Side-chain swaps in a minibinder against a tail protein

The target was a tail protein, or possibly one domain of it: MAIGDVYADIQSIGAGSYLDIQPAAGSEAVIHNVYHEGGVEIYRYDGVNNLLFATAIDAGVYAYYAFHVNNTDRIRIKNTESAAKLIGFDGIYTKVT

The starting minibinder had this sequence: SIYRLFLVKDGRKILLEESDDKEFIEKLMEGQLKTFRKFLKKSKGKVSKKSIEAFESLHIEEN

The predicted pose of the binder on its target:
Amino acid sequence: MAIGDVYADIQSIGAGSYLDIQPAAGSEAVIHNVYHEGGVEIYRYDGVNNLLFATAIDAGVYAYYAFHVNNTDRIRIKNTESAAKLIGFDGIYTKVT
Amino acid sequence: SIYRLFLVKDGRKILLEESDDKEFIEKLMEGQLKTFRKFLKKSKGKVSKKSIEAFESLHIEEN
Repeated sequence: MAIGDVYADIQSIGAGSYLDIQPAAGSEAVIHNVYHEGGVEIYRYDGVNNLLFATAIDAGVYAYYAFHVNNTDRIRIKNTESAAKLIGFDGIYTKVT
Repeated sequence: SIYRLFLVKDGRKILLEESDDKEFIEKLMEGQLKTFRKFLKKSKGKVSKKSIEAFESLHIEEN
């Protein structure tokens, strides 16, 4: 794993549950896209505080410039639907150990 | 040269990333297209037409 490598995943997330975009300890990444099959809320999470900064509805892609993440200060994506939905992301590693 | 990866959404170019390393930007574009296509397959195509059009617009500009 090297700086500039693609960091991506797609998971089925239960109703009201979260996908955490959390690189391994010592790694950092920039996240460019969030993929969502249904409604989501997107939070910055520091291990204690869950700070809503974006929402999206329906199925689509939330594409914006950059979300910086590390193991502790990360992005969480909540499935706001009443059924399990696919949520995914992609980005790049900016720091690796 | 500087290489910039763009996506067009609602008539506006969105800068996703830039680098002087062409291979890095090409690898990133390929990764995003791969992730999007995987998402389309898993979701059985339940993705908005706007999102499909946005990802079809992915391109690199050299400056």

Every structure and outcome described here was predicted by computation, and none was measured.

The first step was Phe55→Met in the binder's second helix, where the phenylalanine lay against target Asn33, Tyr35 and Val61. The variant ranked higher than the start and became the incumbent, the design to beat. Methionine kept the contacts with Tyr35 and Val61 but gave up Asn33, so a flexible nonpolar chain may have fitted this patch more comfortably than a rigid ring.

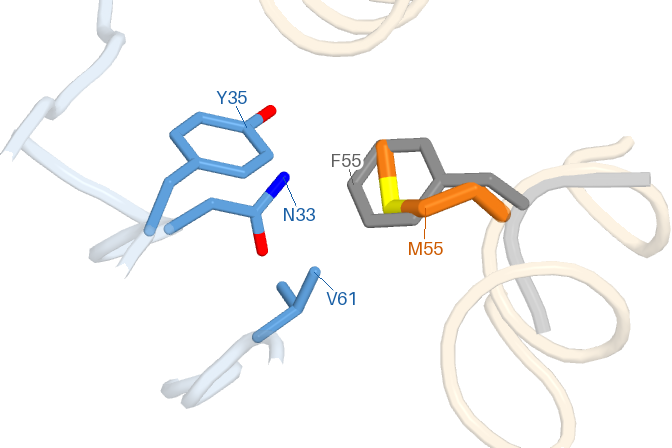
Phe55→Met beside target Asn33, Tyr35 and Val61, with the old side chain gray, the new one orange and target residues blue. Throughout, dashed lines are the polar contacts of just the one model drawn; the discussion ignores those that don't recur across predictions.

Next came Ser48→Leu, at a binder loop residue whose backbone hydrogen-bonded to that of target Ala59. Predicted binding was essentially unchanged, and the incumbent stayed. Leucine kept the bond, which needs no particular side chain, and reached target Asp58. Gains and losses elsewhere may have offset each other.

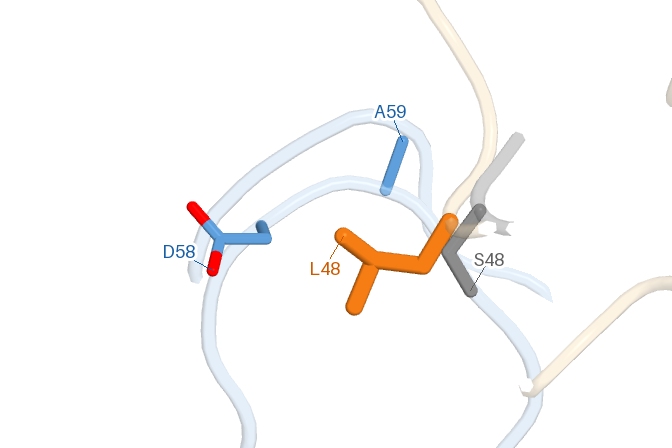
Ser48→Leu with target Asp58 and Ala59.

Leu16→Ile altered the binder's second strand, where leucine touched target His32 and made a backbone hydrogen bond to it. The two designs ranked about level, so leucine remained. Isoleucine preserved both interactions, as might be expected from its similar size and chemistry.

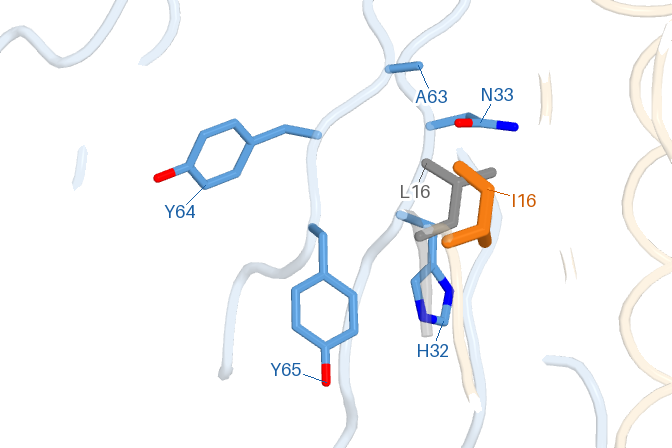
Leu16→Ile near target His32, Asn33 and Tyr64.

In the binder's first helix, Phe24→Asn replaced a ring that rested on target Gly4 and Ile92. Predicted binding was far weaker, and the swap was dropped. Asparagine found no lasting contact with the target. Glycine leaves its backbone exposed and isoleucine is nonpolar, making a surface that a broad ring probably covered much better than a short amide.

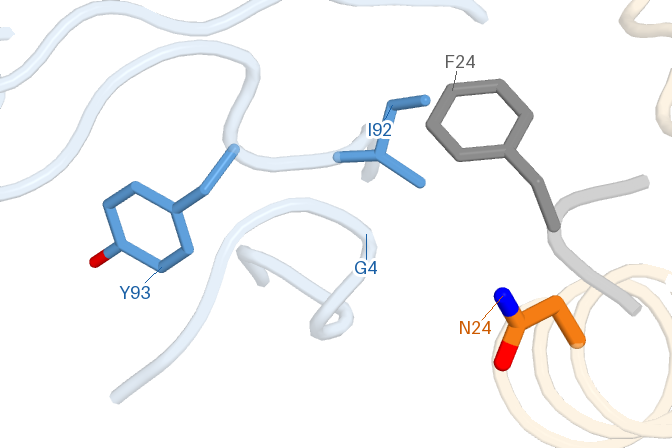
Phe24→Asn with target Gly4, Ile92 and Tyr93.

The fifth step was Leu15→Ala/Val47→Met. Binder Leu15, in the second strand, touched target Tyr65, while loop residue Val47 only grazed target Ala59 and Gly60. The pair came out ahead in the prediction and was carried forward. Alanine lost hold of the target, but methionine settled against target Gly60 and Val61. Its longer reach is a plausible explanation, although neither swap was tested alone.

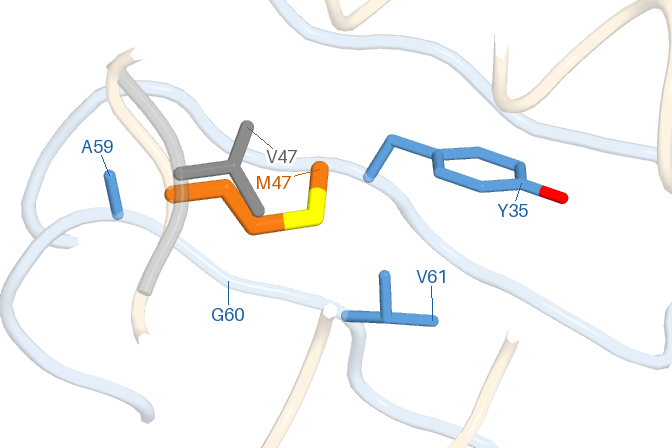
Val47→Met with target Tyr35, Ala59, Gly60 and Val61.

Phe39→Trp enlarged a first-helix residue nestled among target Ile10, Tyr35, His36, Glu37, Leu86, Ile87 and Gly88. This variant ranked far lower and was set aside. Tryptophan touched the same residues, but binder Lys9 and Leu16 lost their hydrogen bonds to target Val61 and His32, respectively. The larger ring may have shifted the binder enough to disturb other parts of the interface.

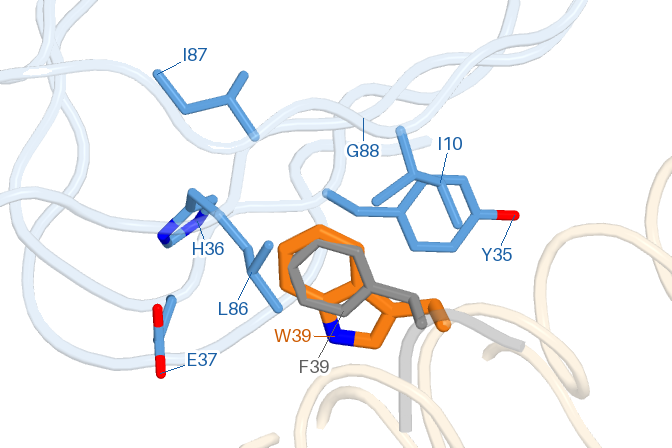
Phe39→Trp among target Ile10, Tyr35, Glu37 and Leu86.

Lys46→His changed a binder loop residue that brushed target Glu37 and Ala59. The prediction hardly moved, and lysine was retained. Histidine made only glancing contact with Ala59, which suggests that little depended on this side chain.

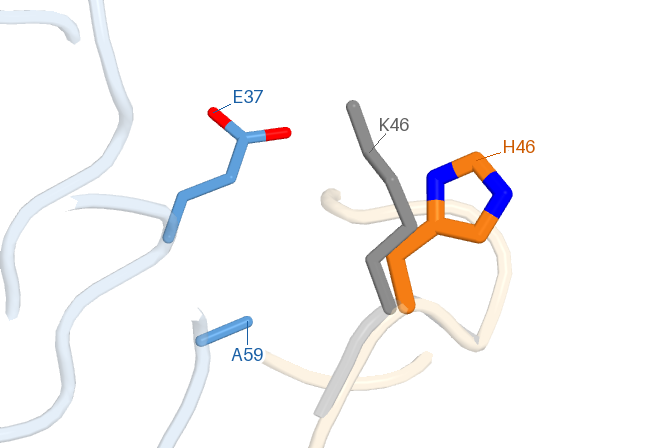
Lys46→His near target Glu37 and Ala59.

Phe39→Leu returned to the binder ring seated between target Ile10, Tyr35 to Glu37, and Leu86 to Gly88. The result was expected to be a much weaker binder, so phenylalanine stayed. The variant could not be placed reliably on the target, leaving no new contacts from which to read a cause.

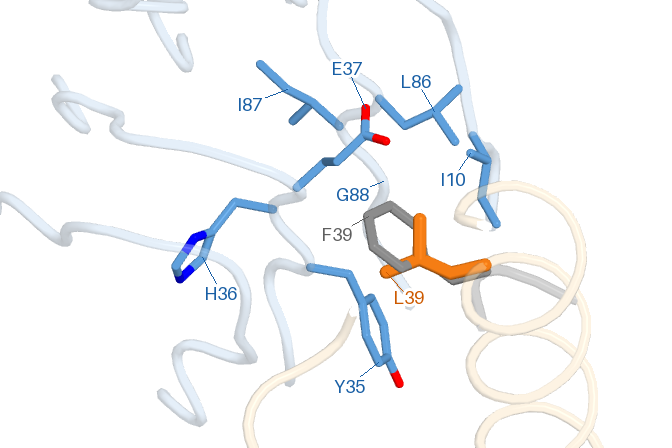
Phe39→Leu with target Ile10, Tyr35, His36 and Leu86.

The ninth step was Leu7→Ser/Thr35→Phe. Binder Leu7, in the first strand, touched target Ala63, and Thr35, in the first helix, met target Ile10, Tyr35 and Asp90. The pair was far inferior by the score and was discarded. Serine made no persistent contact, while phenylalanine added target Ala8, Asp9 and Phe89. Binder Lys9 and Leu16 lost their hydrogen bonds to the target. Crowding by the ring, loss of the leucine or both could have been responsible.

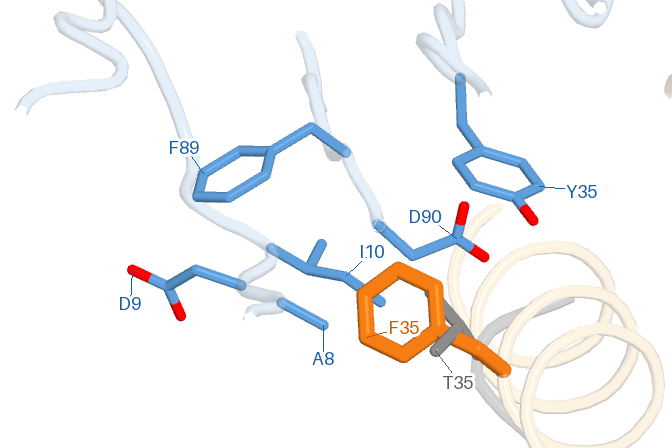
Thr35→Phe with target Ala8, Asp9, Ile10, Tyr35, Phe89 and Asp90.

Ala15→Phe/Gly31→Met enlarged two small binder residues. The alanine had no regular partner on the target, and the glycine, in the first helix, skimmed target Val6. Predicted binding stayed about the same, and neither swap was kept. Phenylalanine reached target Tyr65 and methionine lay against Val6, but binder Leu28 parted from target Ile92. The added surface apparently brought no net benefit.

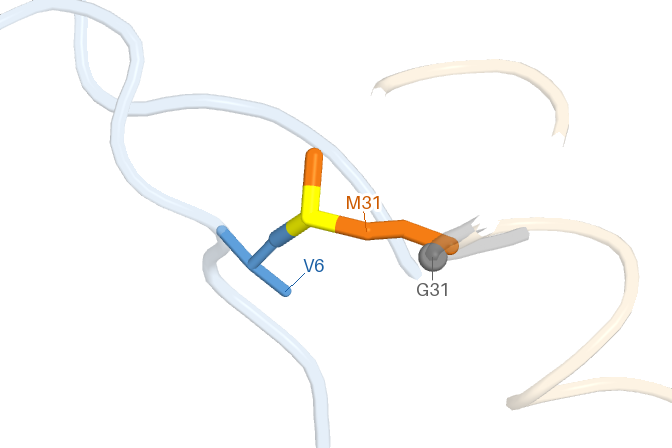
Gly31→Met beside target Val6.

Leu16→Lys put a charged side chain on the binder strand where leucine touched target His32 and bonded to it through the backbone. Predicted binding was stronger, making this the new incumbent. Lysine kept both interactions and added hydrogen bonds to target Asn33 and to the backbones of target His32 and Ala63. The likely advantage was its terminal amino group, a donor that neither leucine nor isoleucine could offer.

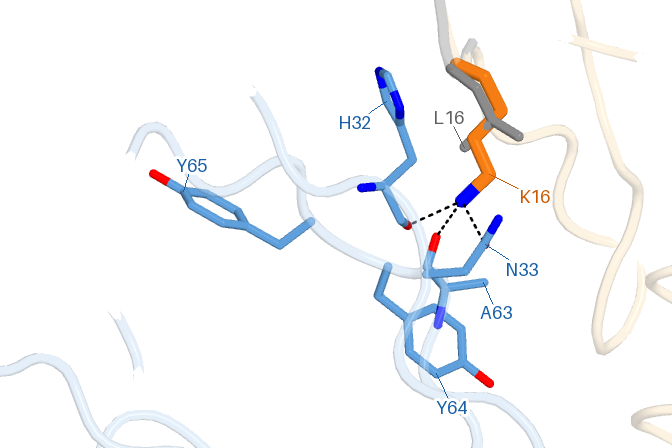
Leu16→Lys with target His32, Asn33 and Ala63.

Leu28→Val shortened a side chain in the binder's first helix that leaned on target His32. The variant was superior by the score and took over as incumbent. Valine only lightly touched target His32 and Ile92, while binder Gln32 gained a hydrogen bond to that histidine. Removing bulk may have made room for the polar pair to meet.

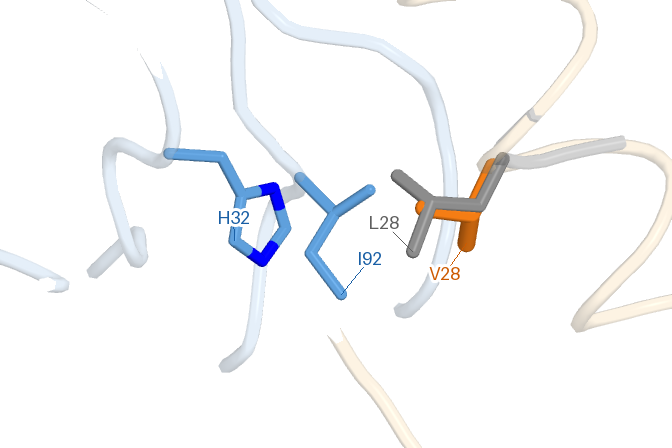
Leu28→Val near target His32 and Ile92.

Phe36→Asn/Lys42→Arg changed two residues of the same helix, which touched target Tyr35 and Ile10, respectively. The design came out behind in the prediction and was not kept. Asparagine still met Tyr35, and arginine added a hydrogen bond to the Ile10 backbone and a contact with target Leu86. However, backbone hydrogen bonds from binder Gln32 to target Tyr35 and from binder Ser48 to target Ala59 disappeared. Those losses may have outweighed the gains, though neither swap can be singled out.

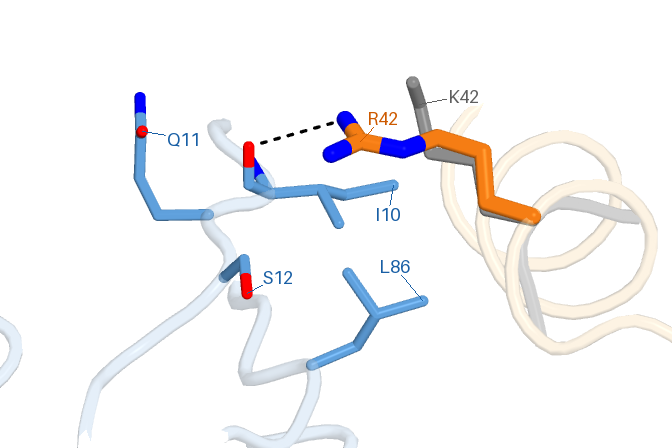
Lys42→Arg with target Ile10, Gln11, Ser12 and Leu86.

In the binder's first strand, Lys9→His replaced a residue that hydrogen-bonded to the backbone of target Val61 and lay along target Tyr64. It ranked level with the incumbent, which stayed. Histidine both touched and hydrogen-bonded to Tyr64, giving a different arrangement of apparently similar worth.

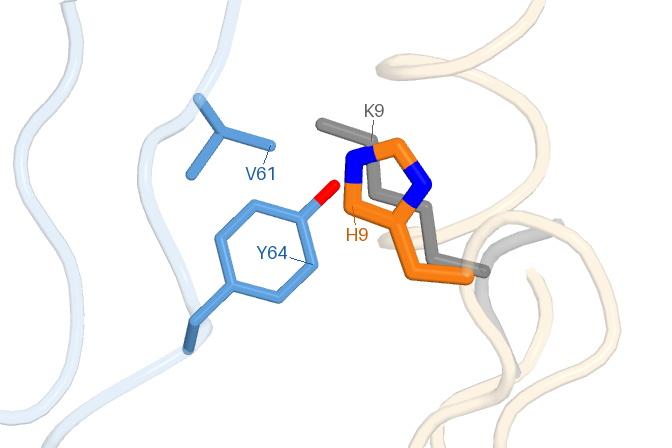
Lys9→His beside target Val61 and Tyr64.

Lys9→Met made the same binder position nonpolar, removing the group that bonded to target Val61. Again predicted binding was little changed, and lysine remained. Methionine kept only the contact with target Tyr64, suggesting that the hydrogen bond was dispensable.

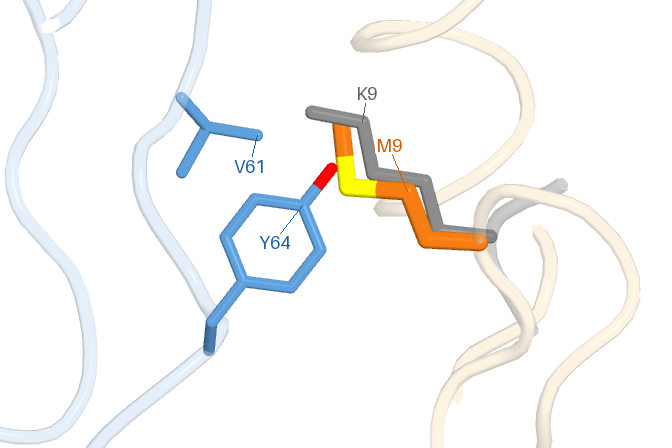
Lys9→Met beside target Val61 and Tyr64.

Lys9→Met/Lys27→Arg combined that swap with one in the first helix, where binder Lys27 formed a salt bridge with target Asp5. The pair came out about even in the prediction and was not adopted. Methionine again rested on target Tyr64, while arginine traded the salt bridge for a hydrogen bond to the backbone of target Gly4, perhaps a fair exchange.

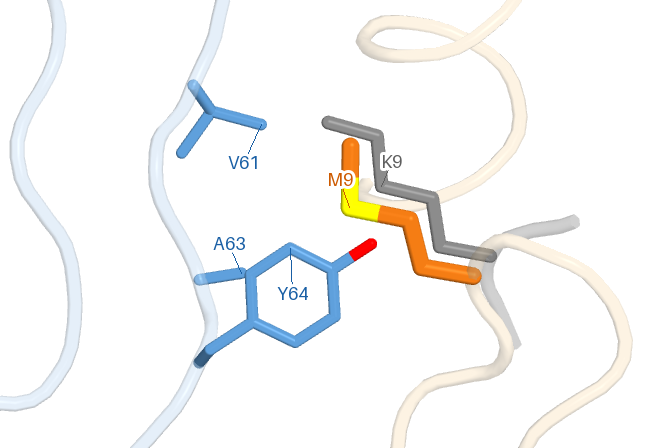
Lys9→Met with target Val61, Ala63 and Tyr64.

Lys9→Leu/Phe39→Val altered both the binder lysine beside target Val61 and Tyr64 and the ring in the broad site around target Ile10, Tyr35 and Leu86. The variant ranked about the same, leaving the incumbent in place. Leucine touched Tyr64, and valine reached only Ile10 and Tyr35. Binder Lys42 picked up target Leu86, which may have compensated in part. The contacts do not explain why valine was tolerated at position 39 when leucine was not, and the two were tried in different sequence backgrounds.

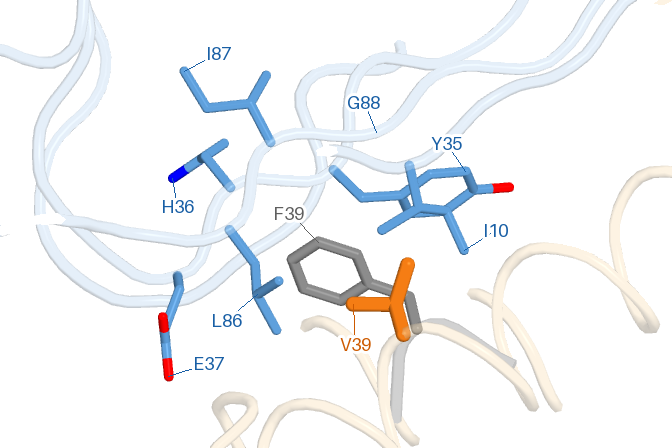
Phe39→Val among target Ile10, Tyr35, Glu37 and Leu86.

Gln32→His changed a first-helix residue that hydrogen-bonded to target His32 and Asn33, made a backbone hydrogen bond to target Tyr35 and touched target Asp90. Predicted binding was comparable, and glutamine was retained. The new histidine touched target His32 without bonding to it and preserved the other interactions, so it seems to have been an adequate polar substitute.

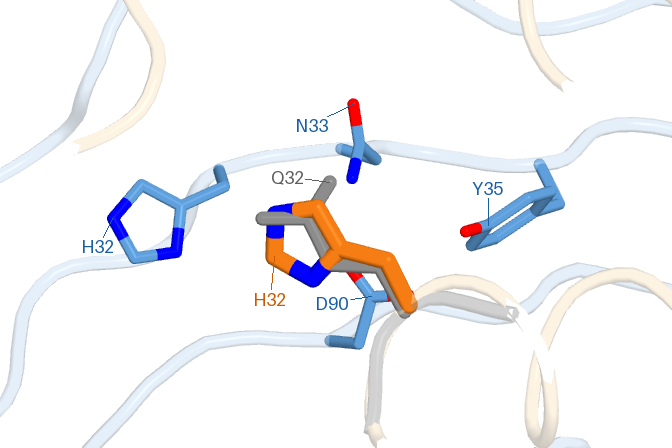
Binder Gln32→His with target His32, Asn33, Tyr35 and Asp90.

Lys27→Arg was then tried alone, at the binder's salt bridge to target Asp5. It ranked neither clearly higher nor lower, and the incumbent stood. Arginine again bonded to the backbone of target Gly4 instead, suggesting that either polar contact could serve.

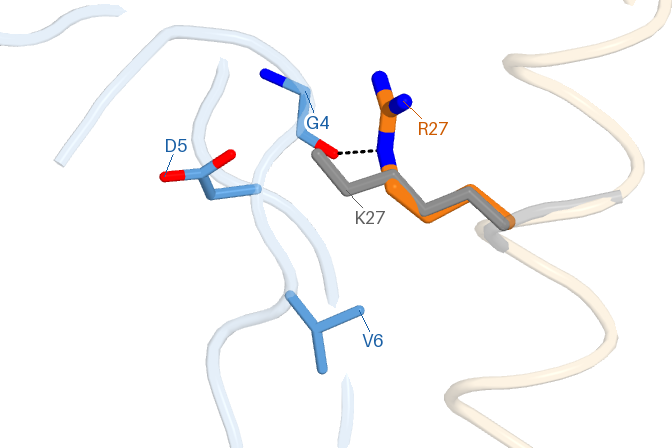
Lys27→Arg near target Gly4, Asp5 and Val6.

The best design of the series carried Leu15→Ala/Leu16→Lys/Leu28→Val/Val47→Met/Phe55→Met. It was expected to be a much stronger binder than the start, and its interface was predicted with confidence.

Its sequence was: SIYRLFLVKDGRKIAKEESDDKEFIEKVMEGQLKTFRKFLKKSKGKMSKKSIEAMESLHIEEN

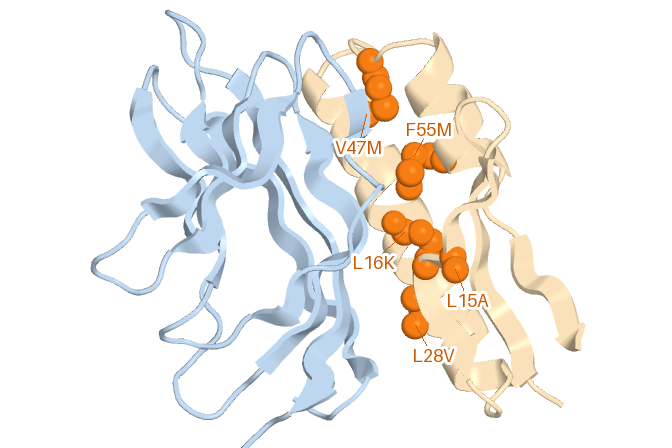
The whole final complex, with the target pale blue, the binder pale orange and side chains that differ from the start as orange spheres.

Against this target, the predictions favored a binder whose first helix laid nonpolar side chains across the target's strands. Binder Phe24 covered target Gly4 and Ile92, and binder Phe39 filled the site around target Ile10, Tyr35 and Leu86, although valine was tolerated there in one paired swap. Near target Gly60 and Val61, methionine was favored at binder position 55 and, together with Ala15, at position 47.

Around target His32 and Asn33, the predictions favored hydrogen-bonding side chains: lysine at binder position 16 and glutamine or histidine at 32, with the smaller valine nearby at 28. Binder positions 9, 27, 46 and 48 accepted the alternatives tried without gain. The predictions argued against a short polar residue at binder position 24, tryptophan or leucine at 39, and the pairs Leu7→Ser/Thr35→Phe and Phe36→Asn/Lys42→Arg. Added contacts alone were a poor guide, since several variants that gained them while losing backbone hydrogen bonds ranked lower.